Minibinder mutations against a Streptosporangiaceae anti-sigma factor antagonist

Target, possibly one domain of the full protein: MDEADWSEINTFSADTGLHGDVVVVRIAGELDMLSAPSLRSSLAEAVTIKALPRIVVDAADMTFCDSTGLAVLLRARHLALAAGGSLALSGVKGRFARLLAIAGLENRFQVYSSIDEAIDALMR

Starting design, a 65-residue minibinder: PSPQEKALEIGNKYLEKAKKLGFDPEILSAIRVLILAIEYESEEPEELVEKIEKVYNNALKKRRQ

In silico complex, binder last:
Amino acid sequence: MDEADWSEINTFSADTGLHGDVVVVRIAGELDMLSAPSLRSSLAEAVTIKALPRIVVDAADMTFCDSTGLAVLLRARHLALAAGGSLALSGVKGRFARLLAIAGLENRFQVYSSIDEAIDALMR
Amino acid sequence: PSPQEKALEIGNKYLEKAKKLGFDPEILSAIRVLILAIEYESEEPEELVEKIEKVYNNALKKRRQ
Repeated sequence: MDEADWSEINTFSADTGLHGDVVVVRIAGELDMLSAPSLRSSLAEAVTIKALPRIVVDAADMTFCDSTGLAVLLRARHLALAAGGSLALSGVKGRFARLLAIAGLENRFQVYSSIDEAIDALMR
Repeated sequence: PSPQEKALEIGNKYLEKAKKLGFDPEILSAIRVLILAIEYESEEPEELVEKIEKVYNNALKKRRQ
């Protein structure tokens, strides 16, 4: 059995890229206590890529998010705002959307239906 | 105490009460996230406490049967 088979059972991923001045972090899998440190590190780096951080976190492929995971996103938002930038979410659905709704946090994040809308909003 | 410190104290009291009453894990997670938001943002801690109270009271209503 190779690592690919094992990885598909317990994977989380965060892929960082650039679209102009916007840093895009695409997350997939389960965001919980096990994966939170990895995402925290990726987002801390993302905040430093540009002097004025404009970050989109795309959650379209995220299958689970608990309070630990959401706290990582809140901290990243705080860091981006503290640096004079911004953080937006795209692909908010399922249990993640429900957690945001129960907590009344939908308006705390800039939430967009698609990654392209989020990118466009943060560019201008 | 500062408004942030008062808000954290109130939020933690709601969390403890919700745990004792056996609130659903989703409700507990929402309260925990709001407590963390108070810790990280501080800008309007009283608004975040109001959100905690709303989450708690809505959940309590659904349970009173």

The site spans the target's helical residues S67 to H78 and R95 to A103, along with loop residues G104, L105 and R108. Nonpolar side chains such as L70, L99, I102 and L105 are flanked by arginines. The starting binder meets this surface with helix 2, helix 3 and the loop between them. All structures, and all judgments of whether binding rises, falls or holds, are computed rather than measured. Mutations are always in the binder, and the running best is initially the starting design.

Mutant 1 is A30→V/E41→P. A30 rests against the target's I102 and A103, and E41 forms salt bridges with target R77 and R108. The pair is predicted to impair binding severely and is dropped. No reliable complex emerges. Valine may crowd a tight spot, or proline may distort the loop while removing its charge.

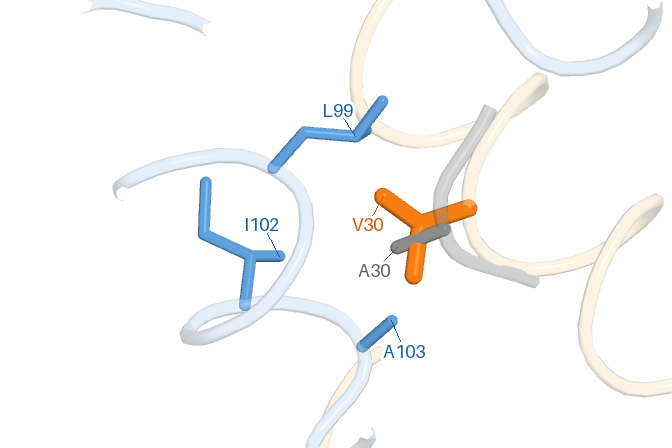
A30→V beside target L99, I102 and A103, with the old side chain in gray, the new one in orange and target residues in blue. Here and below, any dashes link polar atoms that lie close in one sampled model; only those that persist from model to model count as bonds in the text.

Mutant 2 is L36→W/K51→Y. L36 lies on target A71, and K51 hydrogen-bonds to the backbone of target G104. This mutant is predicted to bind far worse and is discarded. Its placement is uncertain, but either aromatic ring could be too bulky.

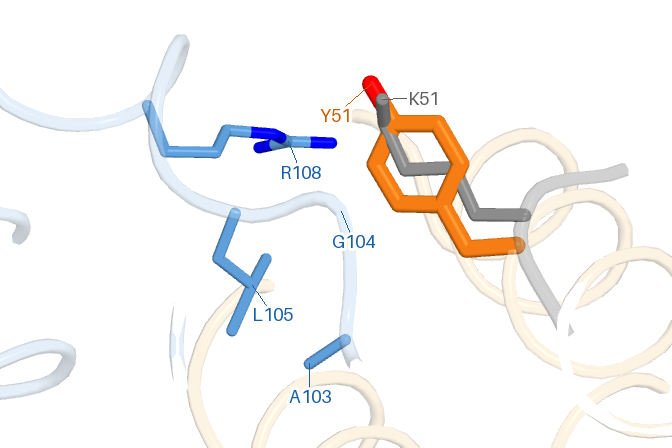
K51→Y near target A103, G104, L105 and R108.

Mutant 3 is R32→E/L36→G. R32 grazes target S67, while L36 covers A71. The change is predicted to be harmless but brings no gain, so the running best stays. E32 still grazes S67, G36 has no lasting contact, and binder V33 picks up target L99. The leucine seems dispensable, unless other changes offset its loss.

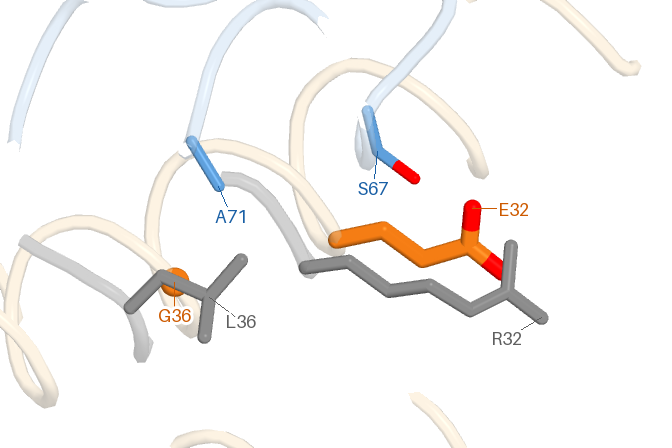
L36→G and R32→E with target S67 and A71.

Mutant 4 is L34→F, where the leucine sits against target A103 and L105. The mutation is predicted to diminish binding sharply and is not kept. The binder finds no dependable position, suggesting that this design does not accommodate the larger, rigid ring.

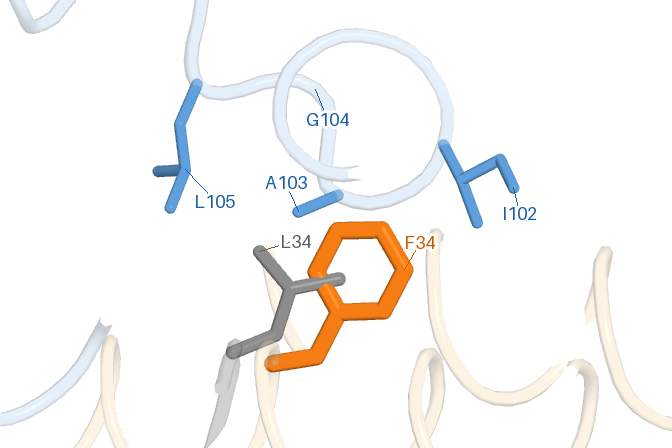
L34→F facing target I102, A103, G104 and L105.

Mutant 5 is E26→L/Y40→E. E26 lies against target R98 and I102, with a salt bridge to R98. Y40 leans on target R75 and makes a backbone hydrogen bond with H78. Together they are predicted to improve binding, and this becomes the running best. L26 nestles among R95, L99 and I102, E40 forms a salt bridge with R75, and binder I27 now reaches I102. Leucine plausibly suits the nonpolar patch and glutamate the basic rim, though this mutant cannot apportion the credit.

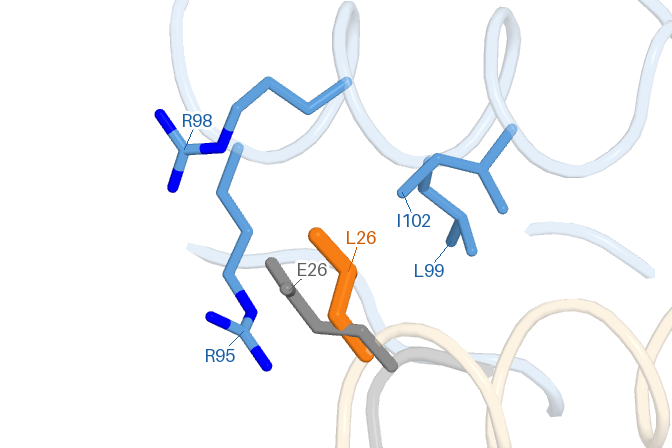
E26→L among target R95, R98, L99 and I102.

Mutant 6 is L34→I/L36→D/E44→G. L34 touches target A103 and L105, L36 touches A71, and E44 has no regular partner on the target. Binding is predicted to be much worse, and all three are dropped. I34 keeps A103 but loses L105, D36 stays on A71, and binder E43 gains a salt bridge with target R108. Poorer packing at 34, a charge against alanine or a looser loop could each be responsible.

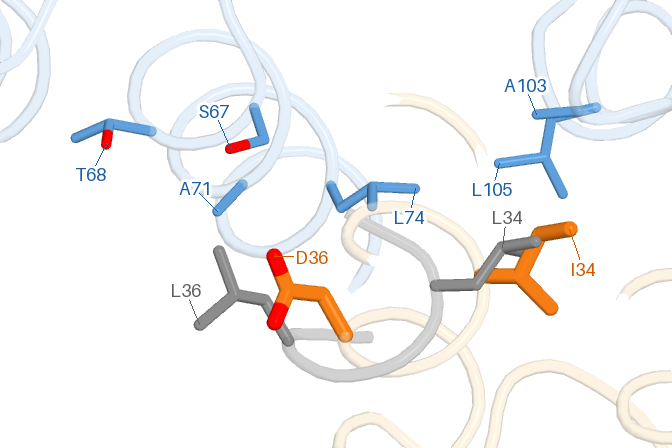
L36→D and L34→I with target S67, T68, A71, L74, A103 and L105.

Mutant 7 is S29→F. The serine only brushes target S67 and L99. The replacement is predicted to be very harmful and is set aside. No convincing complex forms, perhaps because the gap beside serine is too narrow for a ring.

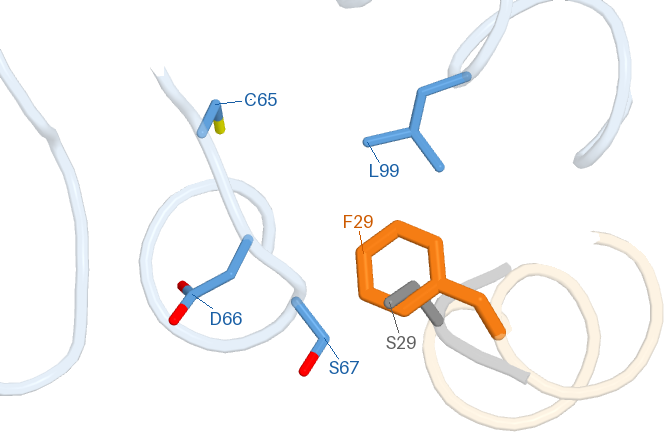
S29→F near target C65, D66, S67 and L99.

Mutant 8 is A30→E/E40→Y/E44→G. A30 meets target I102 and A103, E40 pairs with R75, and E44 makes no stable target contact. The combination is predicted to impair binding greatly, leaving the running best unchanged. The binding mode is unresolved. A carboxylate forced against nonpolar residues is a likely cost, but the lost salt bridge and the glycine may also matter.

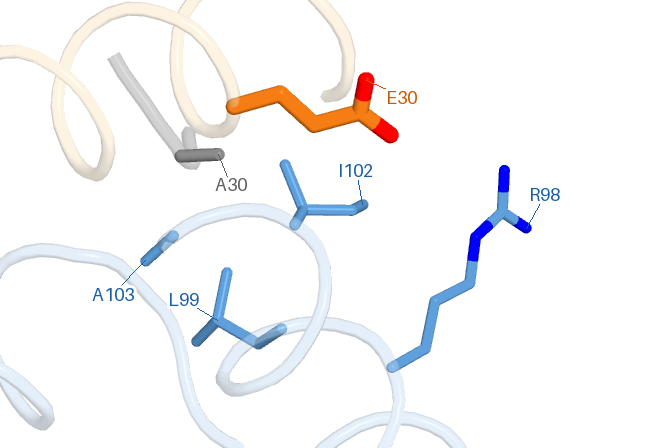
A30→E beside target R98, L99, I102 and A103.

Mutant 9 is L26→A, at a leucine that contacts target R95, L99 and I102. It is predicted to bind worse, so leucine stays. Alanine only skims L99 and I102, which suggests that nonpolar character is not enough here without the length to reach the patch.

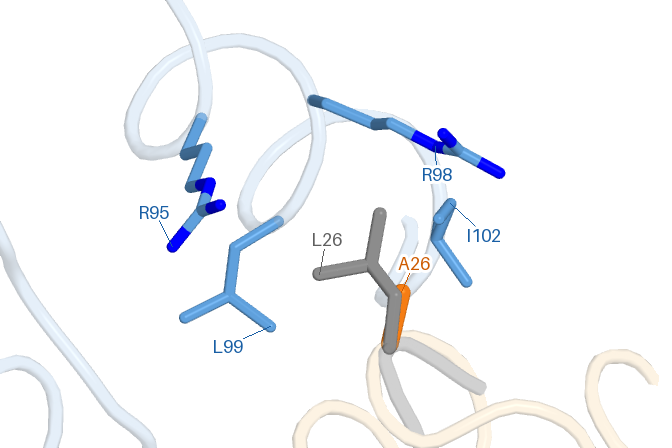
L26→A with target R95, R98, L99 and I102.

Mutant 10 is V55→W. This helix 3 valine rests on target I102. Tryptophan is predicted to diminish binding drastically and is not adopted. The complex cannot be placed with confidence, and the indole may simply be too large for the space.

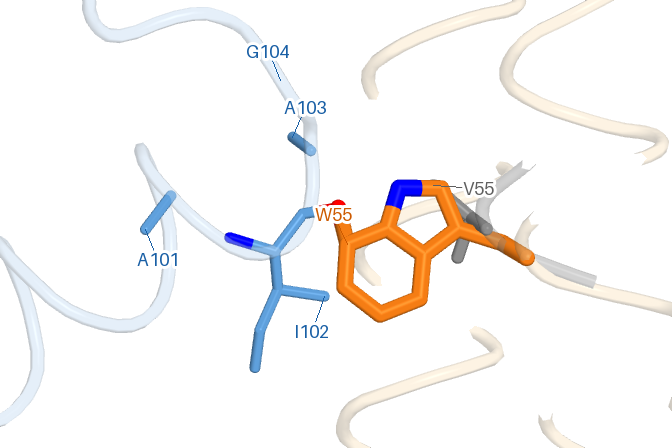
V55→W near target A101, I102, A103 and G104.

Mutant 11 is L34→F, now in the design carrying L26 and E40. The leucine again lies against target A103 and L105. This time the mutation is predicted to boost binding, giving a new running best. F34 keeps both partners, and E40 gains a salt bridge with target R40. Binder K51 loses its hydrogen bond to G104 and sits near the like-charged R108. The contacts do not explain the reversal from mutant 4, though L26 and E40 may anchor the helix well enough for the ring to settle.

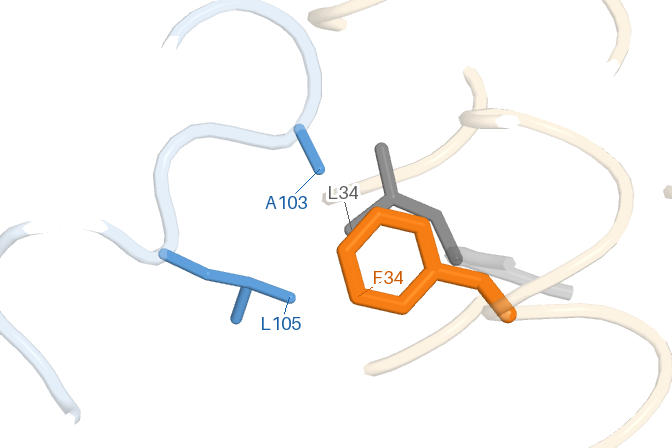
L34→F against target A103 and L105.

Mutant 12 is L26→E, restoring the starting residue. L26 currently touches target R95, R98, L99 and I102. The reversion is predicted to be harmful, and leucine is retained. E26 holds only I102, and its original salt bridge with R98 does not return. Together with mutant 9, this suggests that nonpolar coverage is worth more here than a charge complementary to the arginines.

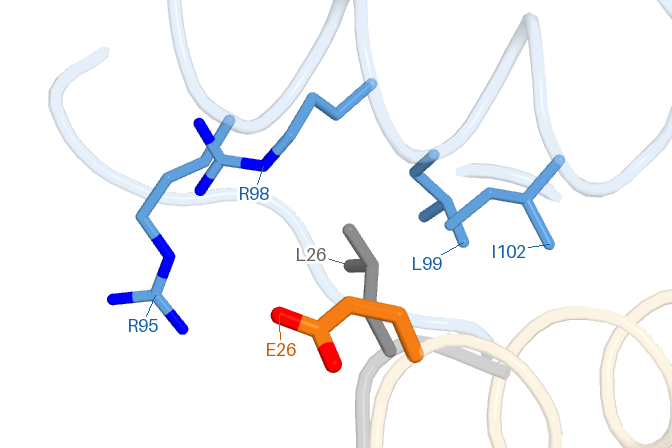
L26→E among target R95, R98, L99 and I102.

Mutant 13 is E43→D/V55→H. E43 lies against target H78 and forms a salt bridge with R108, while V55 touches I102 and A103. The mutant is predicted to bind far worse and is abandoned. It yields no trustworthy arrangement. A ring at 55 may again fit poorly, although the shorter acid at 43 could contribute.

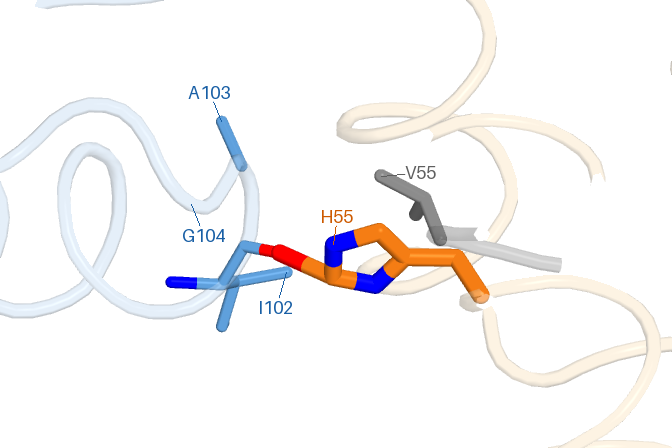
V55→H beside target I102, A103 and G104.

Mutant 14 is L36→I, at the leucine lying on target A71. This mutation is predicted to be helpful and joins the running best. Isoleucine touches the same alanine, so the contacts offer no explanation. Its branched shape may fit the surface a little more closely.

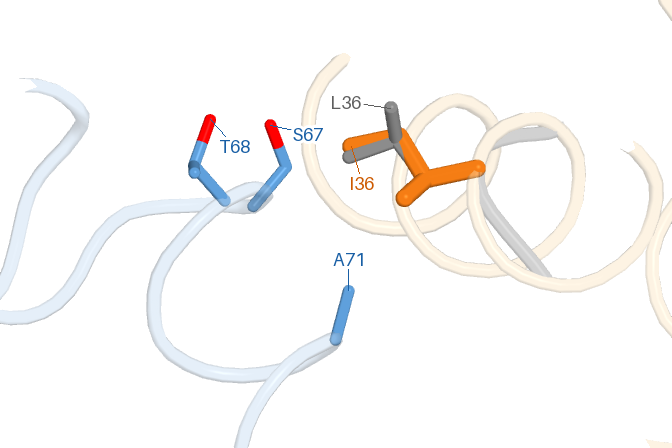
L36→I near target S67, T68 and A71.

Mutant 15 is I27→V/V33→F. I27 contacts target I102, and V33 contacts S67 and L70. Binding is predicted to be strongly impaired, so neither is carried forward. V27 keeps I102, and F33 extends its reach to A71, L74 and L105. However, L26 loses target L99, A30 loses I102 and F34 loses L105. The ring may wedge the helix out of place, gaining contacts at its neighbors' expense.

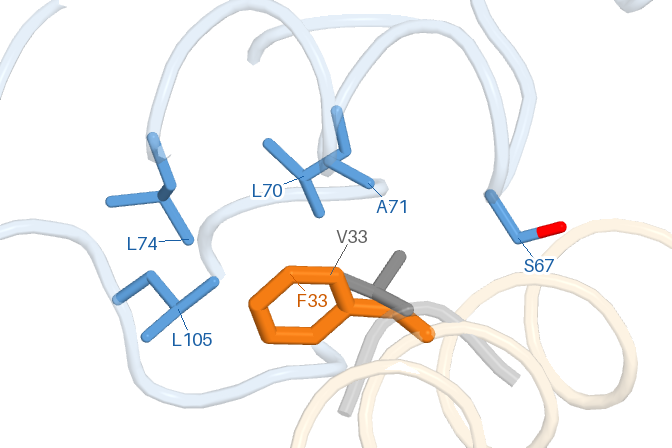
V33→F with target S67, L70, A71, L74 and L105.

Mutant 16 is V33→A/E41→Q/E43→S. V33 sits on target S67 and L70, E41 now has no consistent partner, and E43 forms a salt bridge with R108. The set is predicted to improve binding and becomes the running best. A33 keeps S67 and L70, Q41 grazes target H78, and S43 hydrogen-bonds to R108. F34 gains target L74 and E40 adds a backbone hydrogen bond with R75, while A30 loses I102. The smaller residue at 33 may let the helix settle closer, but no mutant separates it from the loop changes.

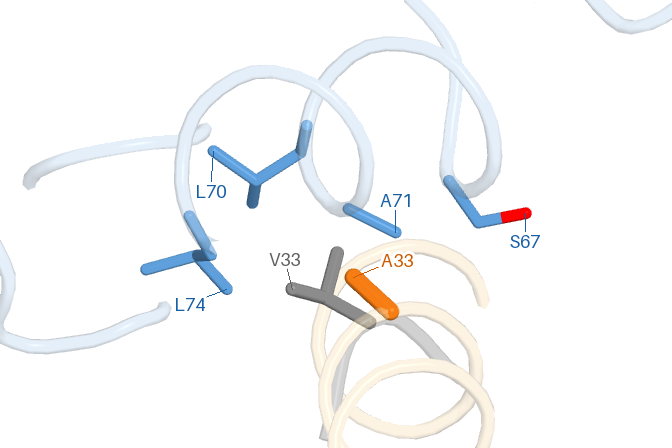
V33→A with target S67, L70, A71 and L74.

Mutant 17 is E47→S. The glutamate makes only glancing contact with target R108. Serine is predicted to diminish binding and is not kept. S47 has no steady partner, and E40 loses its backbone hydrogen bond with R75, although Q41 moves onto H78. Even without a salt bridge, negative charge near R108 may be useful.

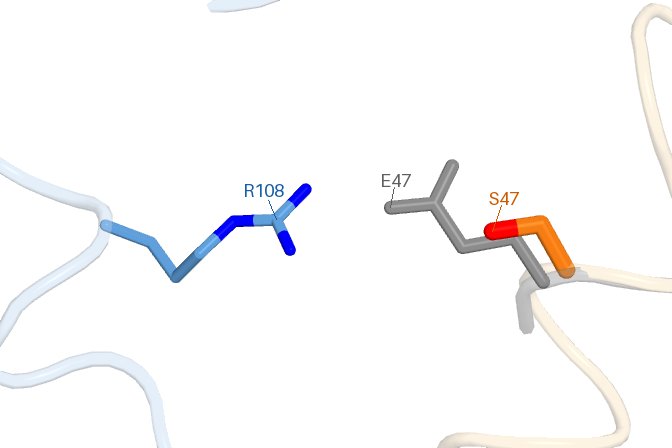
E47→S near target R108.

Mutant 18 is R32→E/S43→E. R32 brushes target S67, and S43 hydrogen-bonds to R108. The pair is predicted to leave binding about the same, and the running best stands. E32 hydrogen-bonds to S67, and E43 forms salt bridges with target R77 and R108. These added polar contacts may merely repay the cost of displacing water.

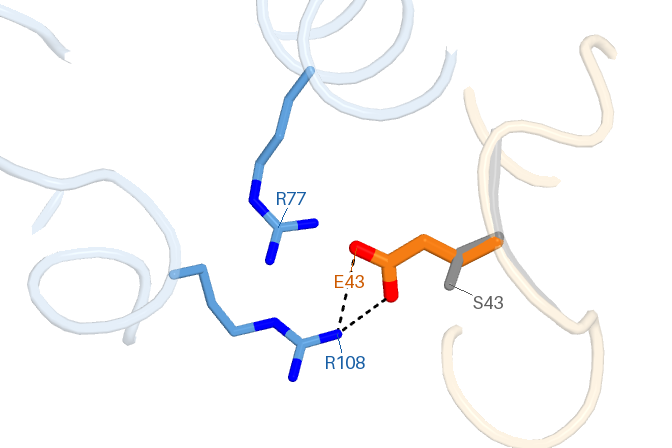
S43→E with target R77 and R108.

The best design overall is mutant 16, which carries E26→L/V33→A/L34→F/L36→I/Y40→E/E41→Q/E43→S. It is predicted to bind far better than the starting design, with a confidently modelled interface.

Final design: PSPQEKALEIGNKYLEKAKKLGFDPLILSAIRAFIIAIEEQSSEPEELVEKIEKVYNNALKKRRQ

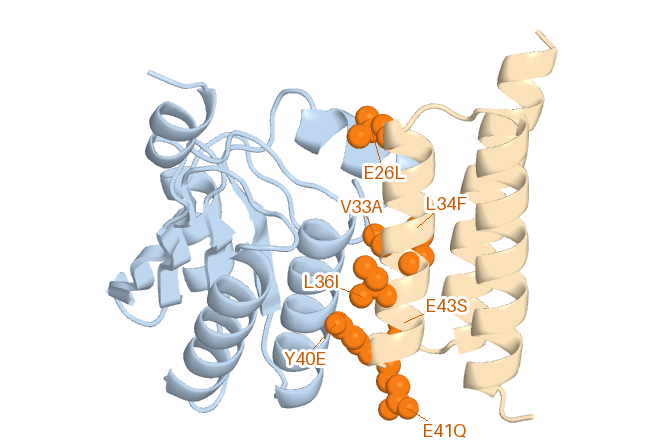
The whole final complex, with the target in pale blue, the binder in pale orange and side chains that differ from the start as orange spheres.

For this target, the predictions favor a closely fitted nonpolar face on binder helix 2. Position 26 prefers leucine to alanine or glutamate, covering target R95, R98, L99 and I102, with binder I27 and V55 also meeting I102. Position 34 favors phenylalanine against target L74, A103 and L105, but that preference appears only after L26 and E40 are in place. Position 36 favors isoleucine, which ends up on target S67, T68 and A71. Between these larger residues, small ones seem to suit: serine at 29, alanine at 30 against A103, and alanine at 33 against S67 and L70.

Along the basic rim, the predictions favor acidic or polar residues: E40 by target R40 and R75, serine or glutamate at 43 by R108, and E47 nearby. They argue against aromatic rings at 29 and 55 and, less directly because other mutations came along, against bulk at 30 and 33, tryptophan or aspartate at 36, and charge at 30. Extra contacts or salt bridges do not by themselves bring better predicted binding, and a large side chain appears useful only where the rest of the helix can stay seated.